Designing a minibinder against an archaeal FHA domain-containing protein

The target was an FHA domain-containing protein from Archaea: MGVIDVILLAAGRSSRLGRPKSLVDVDGQPLIQRIISRLHQLGQAEVTVVTNTDLLADIMLFCPSAHVVLNPDPEKGRTGSVQCGLASILERNGRLPKKVLLVPVDRPGWSVKLVSNLLESETSACPVWNDRGGHPLLMVGDDVNAVYLAERDQPLSSLVQRKPMPVDFSWLHLNIDTEADLADLLAASKEDWF

The starting binder was: GVEEKVRGFEEEERQAKSPEEREFVRAELLVFQHAVRKKSLESAAEAAGDTSEEAKREIEEARRFLEKAERWYIRAFRRFFGR

Computed backbone of the complex, before any changes:
């Protein structure tokens, strides 16, 4: 069983929530810790967290098992954040990963089983529920190279050709953006899959 | 914990393949050390209920050192990763 490279995106700045999404309390733990714990249930996950200048120190403290890197300019696009994560993996391993799981911290609506199935894909893929694509995003092969070499403001959707993977998982579109979303997050945190 | 993470950074520094990589790892370590110090001072003051001006000055000094370390980290990051 091989190493699973994960880029955990936590570089977004303050939102309508008024505090960092990654550090929102979930039953006594920061959200990002709950996500990393779940990622380790997949097997040998190597997690690279991409964060911003305001959160760097806190993320290092809360995520000692992760590699933590900075995107100093997260406002210039998500592709730039992914590139920072890929650069970190490249420097540690001497090459870009052939597969990488892209996990936004504010999209925690996935299960270990869902992602285990996603990881079996031979091409870039994302889960789909209710005719909407969701997260995480699996990037495979040439798509990884294309994202690394792209302009940082080029949208991922234009770079990654994703195969839809239909799932029966009603939590897929859980998104943490506003205070109102925290009730849904709390409800999700009580589910067996969280 | 903290000691294990520090040892990890020290090993990465020894294995660094360039001066830019070595500087970046040193900056990572410095940010981590100042973050730990600031958190330790905050936790100790909270646990003791210490609202003295001395405790406040120590925490503010730690914050300033952390900010300085973070600025160095950004410069070292850009030199090493070219971003």
């Amino acid at each position: 069983m091989g190493v699973i490279d994960v880029i955990l995106l936590a570089a977004g700045r303050s939102s309508r929530l008024g505090r960092p999404k990654s550090l929102v309390d979930v039953d006594g733990q920061p959200l990002i810790q709950r996500i990393i714990s779940r990622l380790h249930q997949l097997g040998q996950a190597e997690v690279t967290v991409v964060t911003n200048t305001d959160l760097l120190a806190d993320i290092m403290l809360f995520c000692p098992s992760a590699h933590v890197v900075l995107n100093p300019d997260p406002e210039k696009g998500r592709t730039g954040s992914v590139q920072c994560g890929l650069a970190s993996i490249l420097e540690r391993n001497g090459r870009l990963p052939k597969k990488v799981l892209l996990v936004p911290v504010d999209r925690p609506g996935w299960s270990v089983k869902l992602v285990s199935n996603l990881l079996e894909s031979e091409t870039s893929a994302c889960p789909v529920w209710n005719d909407r694509g969701g997260h995480p995003l699996l990037m495979v092969g040439d798509d990884v190279n294309a994202v690394y070499l792209a302009e940082r403001d080029q949208p991922l959707s234009s770079l990654v050709q994703r195969k839809p993977m239909p799932v029966d998982f009603s939590w897929l579109h859980l998104n943490i953006d506003t205070e109102a979303d925290l009730a849904d997050l709390l409800a999700a945190s009580k589910e067996d899959w969280f | 914990g903290v000691e294990e993470k520090v040892r990890g950074f020290e090993e990465e520094e020894r294995q660094a393949k360039s001066p830019e990589e070595r500087e970046f790892v040193r900056a990572e370590l410095l940010v981590f050390q100042h973050a730990v110090r600031k958190k330790s001072l905050e936790s100790a003051a909270e646990a003791a209920g210490d609202t003295s001006e001395e405790a406040k000055r120590e925490i503010e000094e730690a914050r300033r050192f952390l900010e300085k370390a973070e600025r160095w980290y950004i410069r070292a990051f850009r030199r090493f990763f070219g971003r």

All structures and effects described here were computed predictions, not measurements, and real binding may differ.

1. The first candidate changed the binder by F32→Y, A35→L and R83→W. F32 had rested on target M60 and L61, A35 on target A57 and L61, and the terminal R83 had hydrogen-bonded to target Q83. As modeled, the trio appeared to impair binding severely, so the starting design remained the baseline. The binder could not be placed reliably. Crowding near target L61 was possible, but no single change could be blamed.

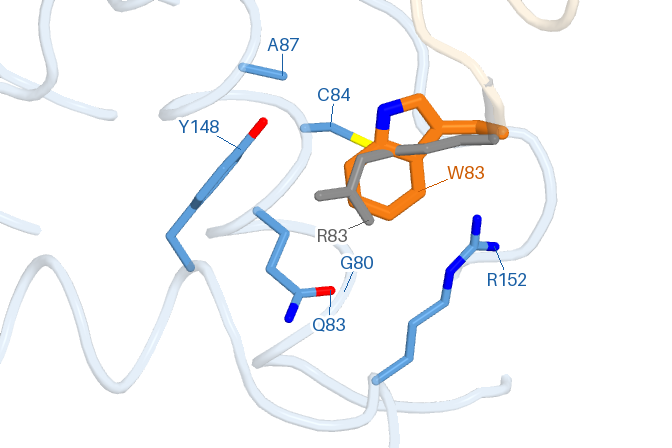
R83→W near target Q83, C84 and Y148, with the old side chain gray, the new one orange and target residues blue. Dashes in these pictures mark polar contacts in a single prediction; the text counts only contacts that most of the models share.

2. Next came Y73→H, F80→K and R83→I. In helix 3, Y73 had touched target L56 and L70, and F80 target E91, while R83 had bonded to target Q83. This mutant looked like a step backward in the prediction. H73 kept both contacts and K80 formed a salt bridge with target E91, but I83 lost the hydrogen bond. Binder E21 also lay near target E91, suggesting repulsion between the two acids.

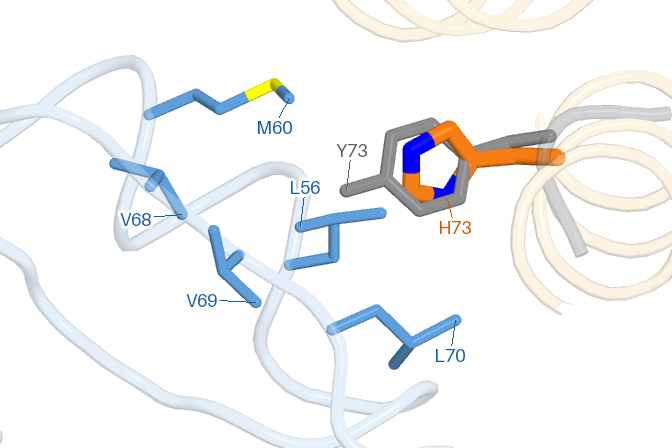
Y73→H beside target L56, M60 and L70.

3. Consider E21→R, at a helix 2 position that had made no steady target contact. It helped predicted binding and entered the baseline. R21 lay against target E91 and formed a salt bridge with it. A long, positive side chain probably turned a potential repulsion into an attraction.

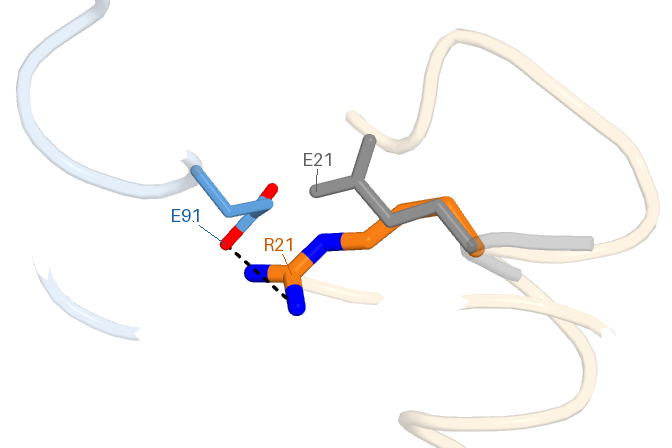
E21→R with target E91.

4. This candidate combined K5→Y, A35→F and R83→Y. K5, in helix 1, had hydrogen-bonded to the backbone of target P64; A35 had touched target A57 and L61, and R83 target Q83. Here the changes sharply lowered predicted binding and were dropped. No dependable pose emerged to explain why, although, as in candidate 1, position 35 had grown and position 83 had become aromatic.

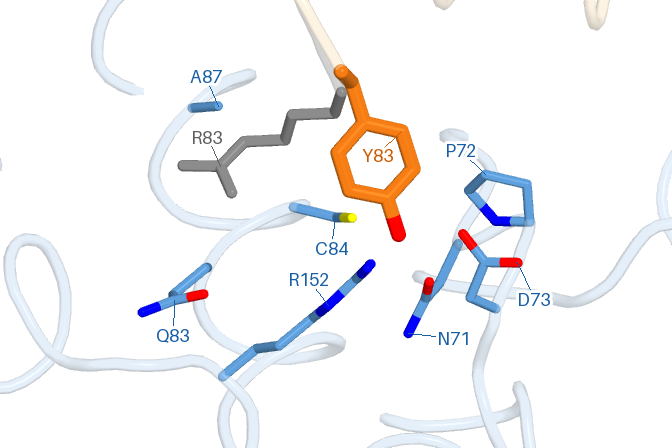
R83→Y laid onto the baseline pose, near target Q83, C84 and R152.

5. Y73→F was paired with R83→Y. The tyrosine had lain against target L56 and L70, the arginine against target Q83. In the model, the pair appeared to weaken binding greatly. F73 kept its neighbors and Y83 settled on target C84, but binder A35 and V36 lost their hold around target L61. Either the missing hydroxyl or the new terminal ring might have disturbed the fit.

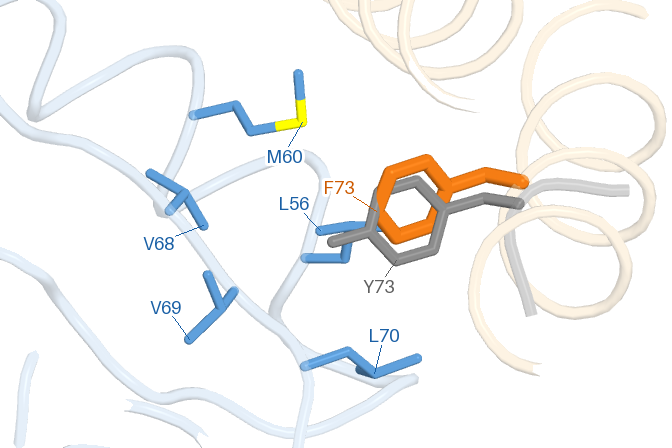
Y73→F beside target L56, V68 and L70.

6. E70→D shortened a helix 3 side chain that had only grazed target A57. The mutant looked like a predicted setback and was not kept. D70 brushed target T53 and L56 instead, and such faint contacts did not explain the loss.

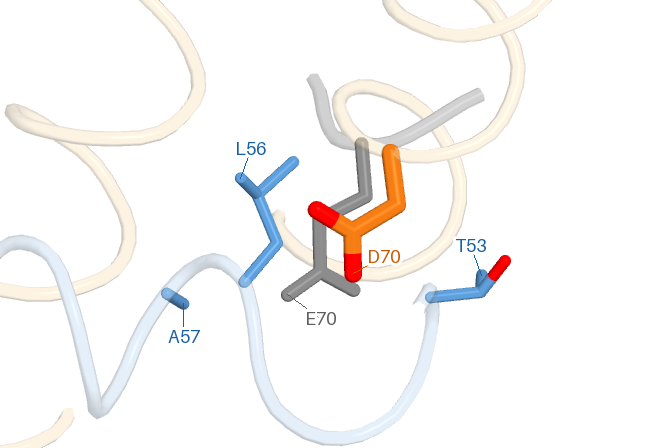
E70→D near target T53, L56 and A57.

7. Take Y73→M, which replaced the ring lying on target L56 and L70 with a flexible chain. It badly hurt predicted binding. M73 still reached both leucines, yet binder V31, V36 and R78 lost packing against target A57, L61 and P72, respectively. The tyrosine probably helped seat the helices in a way that hydrophobic contact alone could not.

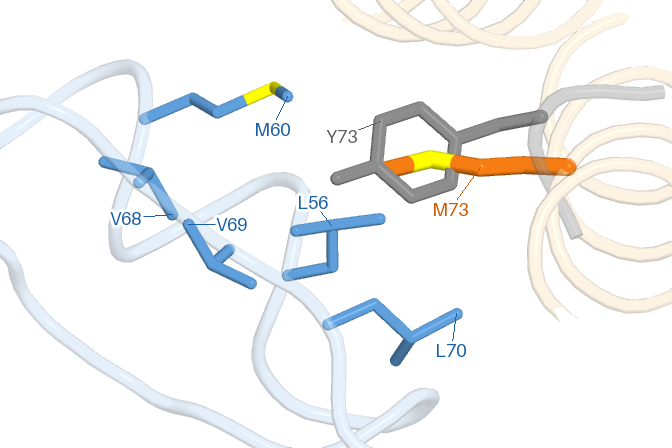
Y73→M beside target L56, M60 and L70.

8. H34→K and A35→G altered neighbors in helix 2. H34 had lacked a steady partner, while A35 had sat against target A57 and L61. Here the pair raised predicted binding, and both joined R21 in the baseline. K34 stayed clear of the target, G35 only skimmed target A57, and binder V36 left target L61, while binder E70 gained contact with target T53. Removing a methyl group may have let the binder settle differently, though the lysine could also have contributed.

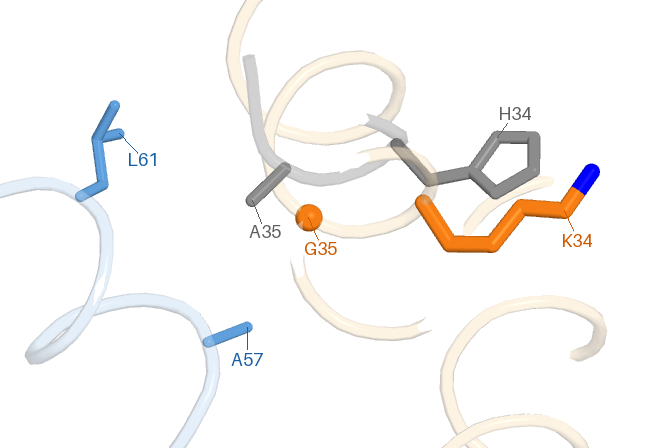
A35→G and H34→K with target A57 and L61.

9. This candidate carried E28→I in helix 2 and L66→V in helix 3, where the old residues had touched target M60 and A57, respectively. Modeled together, they appeared to leave binding about the same, and the baseline stood. I28 still met target M60, while V66 scarcely reached target T53. The pose shifted, bringing helix 1 onto target M60 and L61 as binder V31 lost contacts, so gains and losses perhaps canceled.

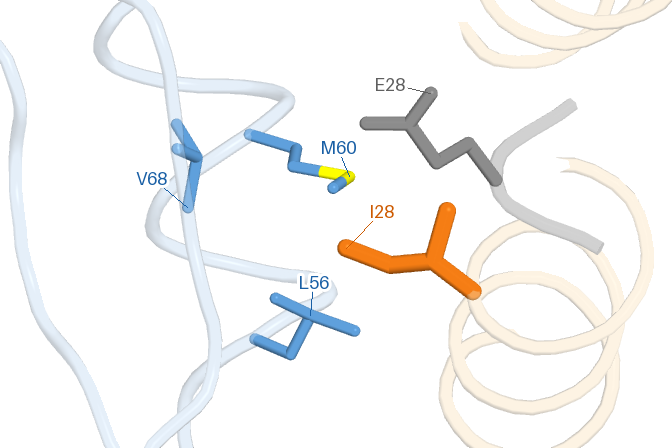
E28→I near target L56, M60 and V68.

10. E58→Q removed a charge from a helix 3 position with no lasting target contact. The mutant looked like a wash in the prediction and was not carried forward. Q58 found no partner either, suggesting that this charge mattered little to the interface.

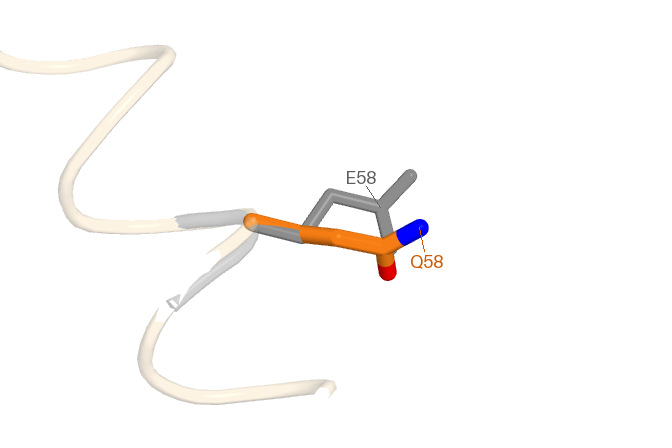
E58→Q, with no target residue near enough to draw.

11. Return to E70→D, now on a baseline whose glutamate rested on target T53. It hurt predicted binding severely. Without a trustworthy pose, no new contacts could be read. One possibility was that the shorter acid could not keep that contact in this arrangement.

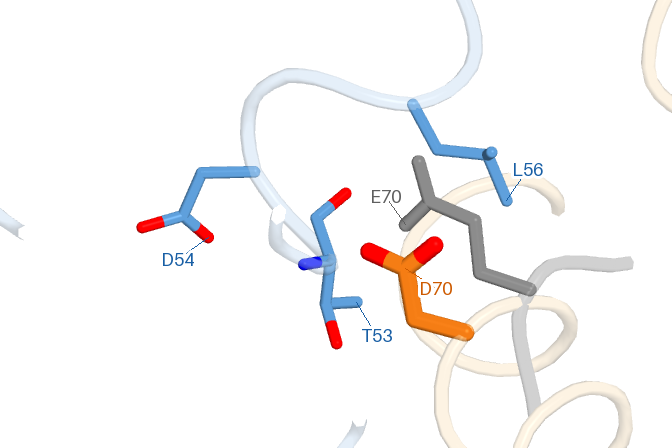
E70→D laid onto the baseline pose, near target T53, D54 and L56.

12. E70→W and F81→Y enlarged two helix 3 residues. E70 had touched target T53, and F81 had covered target A87, S88 and E91. Here predicted binding fell steeply. Both new rings kept those partners, but binder K5 lost its hydrogen bond, and binder V31 and F77 came away from target M60 and V69, respectively. Added bulk at either site may have displaced the binder.

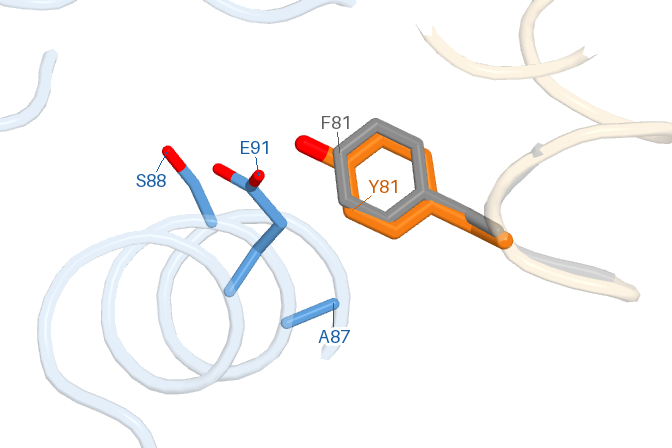
F81→Y beside target A87, S88 and E91.

13. L66→M exchanged a branched side chain, which had leaned on target A57, for an unbranched one. As modeled, it appeared to impair binding greatly. M66 held no steady contact, and binder V31 and R78 lost packing, although binder R83 gained a hydrogen bond to the backbone of target Y148. Compact, branched shapes probably suited position 66, consistent with the valine tolerated in candidate 9.

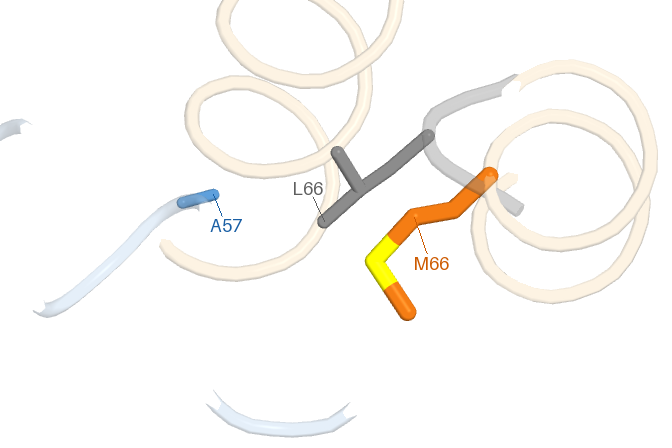
L66→M with target A57.

14. E28→V put a small hydrophobic residue where glutamate had lain against target M60. The mutant looked like a large step backward in predicted binding. The binder adopted a different pose, in which V28 had no stable partner. Lost charge alone seemed an unlikely cause, since isoleucine had been tolerated there alongside L66→V.

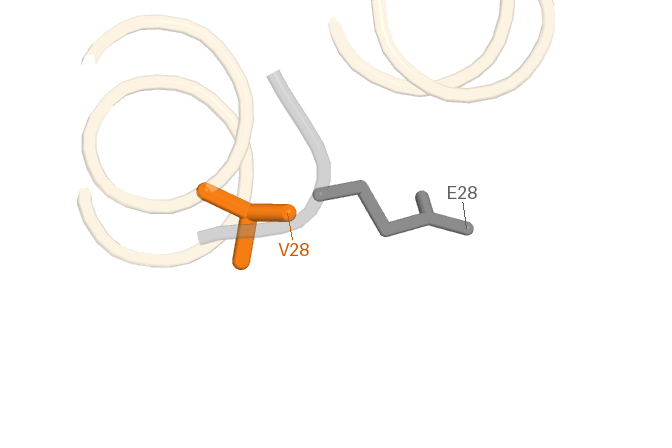
E28→V with the old binder laid onto the new pose and no target residue near enough to draw.

15. Now take E28→T, E70→D and F80→H, whose old residues had touched target M60, T53 and E91, respectively. Together they helped predicted binding, and all entered the baseline. D70 hydrogen-bonded to target T53 and H80 to target E91, while T28 only grazed target L56 and M60. Binder V2, K5 and F9 gained packing on target M60 or L61, though K5 lost its bond to target P64. Since E70→D alone had twice fared worse, its effect probably depended on the accompanying changes.

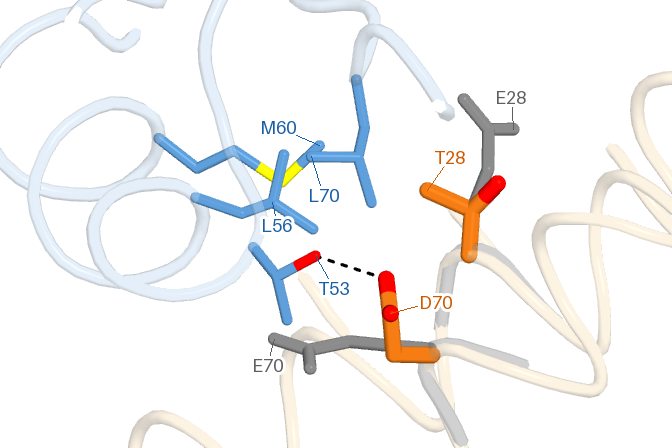
E70→D and E28→T near target T53, L56, M60 and L70, with the old binder laid onto the new pose.

16. L66→Y came with Y73→E. In this baseline, L66 had touched target T53, and Y73 had both covered target L70 and hydrogen-bonded to its backbone. Here the changes lowered predicted binding sharply and were discarded. Y66 bonded to the backbone of target T53, but E73 lost the tyrosine's hydrogen bond, and binder V2 and V31 lost packing. A charge against leucine was plausibly costly, though the larger residue at 66 could have shared the blame.

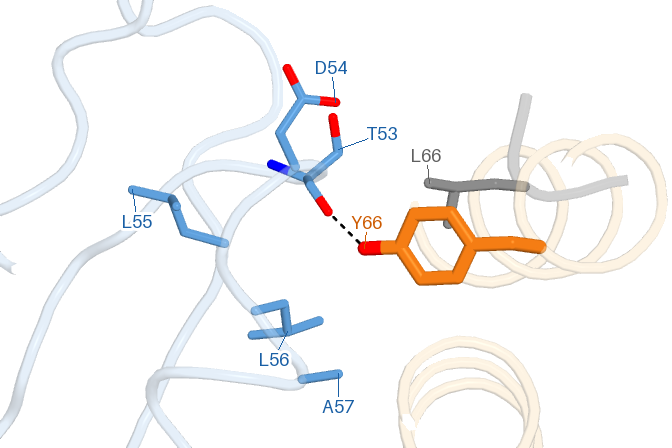
L66→Y near target T53, D54 and A57.

The best design was candidate 15, which carried E21→R, E28→T, H34→K, A35→G, E70→D and F80→H. It had a confidently modeled interface and was predicted to be far better than the start: GVEEKVRGFEEEERQAKSPERREFVRATLLVFQKGVRKKSLESAAEAAGDTSEEAKREIEEARRFLEKADRWYIRAFRRHFGR

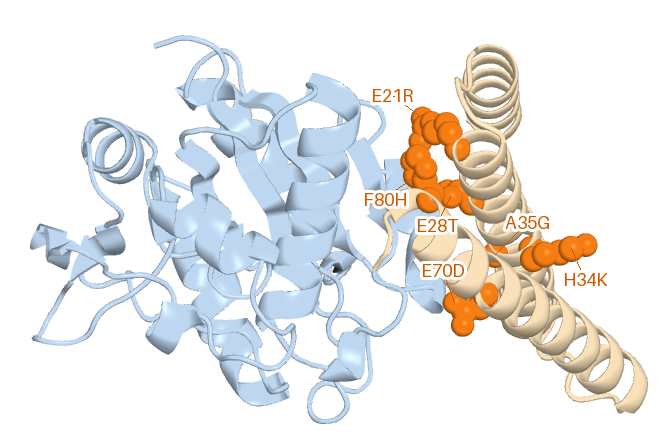
The whole final complex, with the target pale blue, the binder pale orange and side chains that differ from the start as orange spheres.

The predictions favored a hydrophobic center with polar partners around it. Binder V2, F9, V31 and F32 covered the patch formed by target L56, A57, M60 and L61, while binder Y73, I74, F77 and F81 extended the packing over target L70, P72, C84 and A87. Binder R21 and K39 made salt bridges with target E91 and D58, respectively, and binder R83 hydrogen-bonded to target Q83 and Y148. Arginine at 21 was the only gain traced to a single change. Glycine at 35, threonine at 28 and the hydrogen-bonding D70 and H80 were favored only within combinations.

The predictions also favored keeping tyrosine at binder position 73 and a branched aliphatic residue at 66. They argued against methionine at either site, and against E28→V or E70→D alone. Bulky residues at 35 and replacements for R83 also looked best avoided, although these were tested only alongside other changes.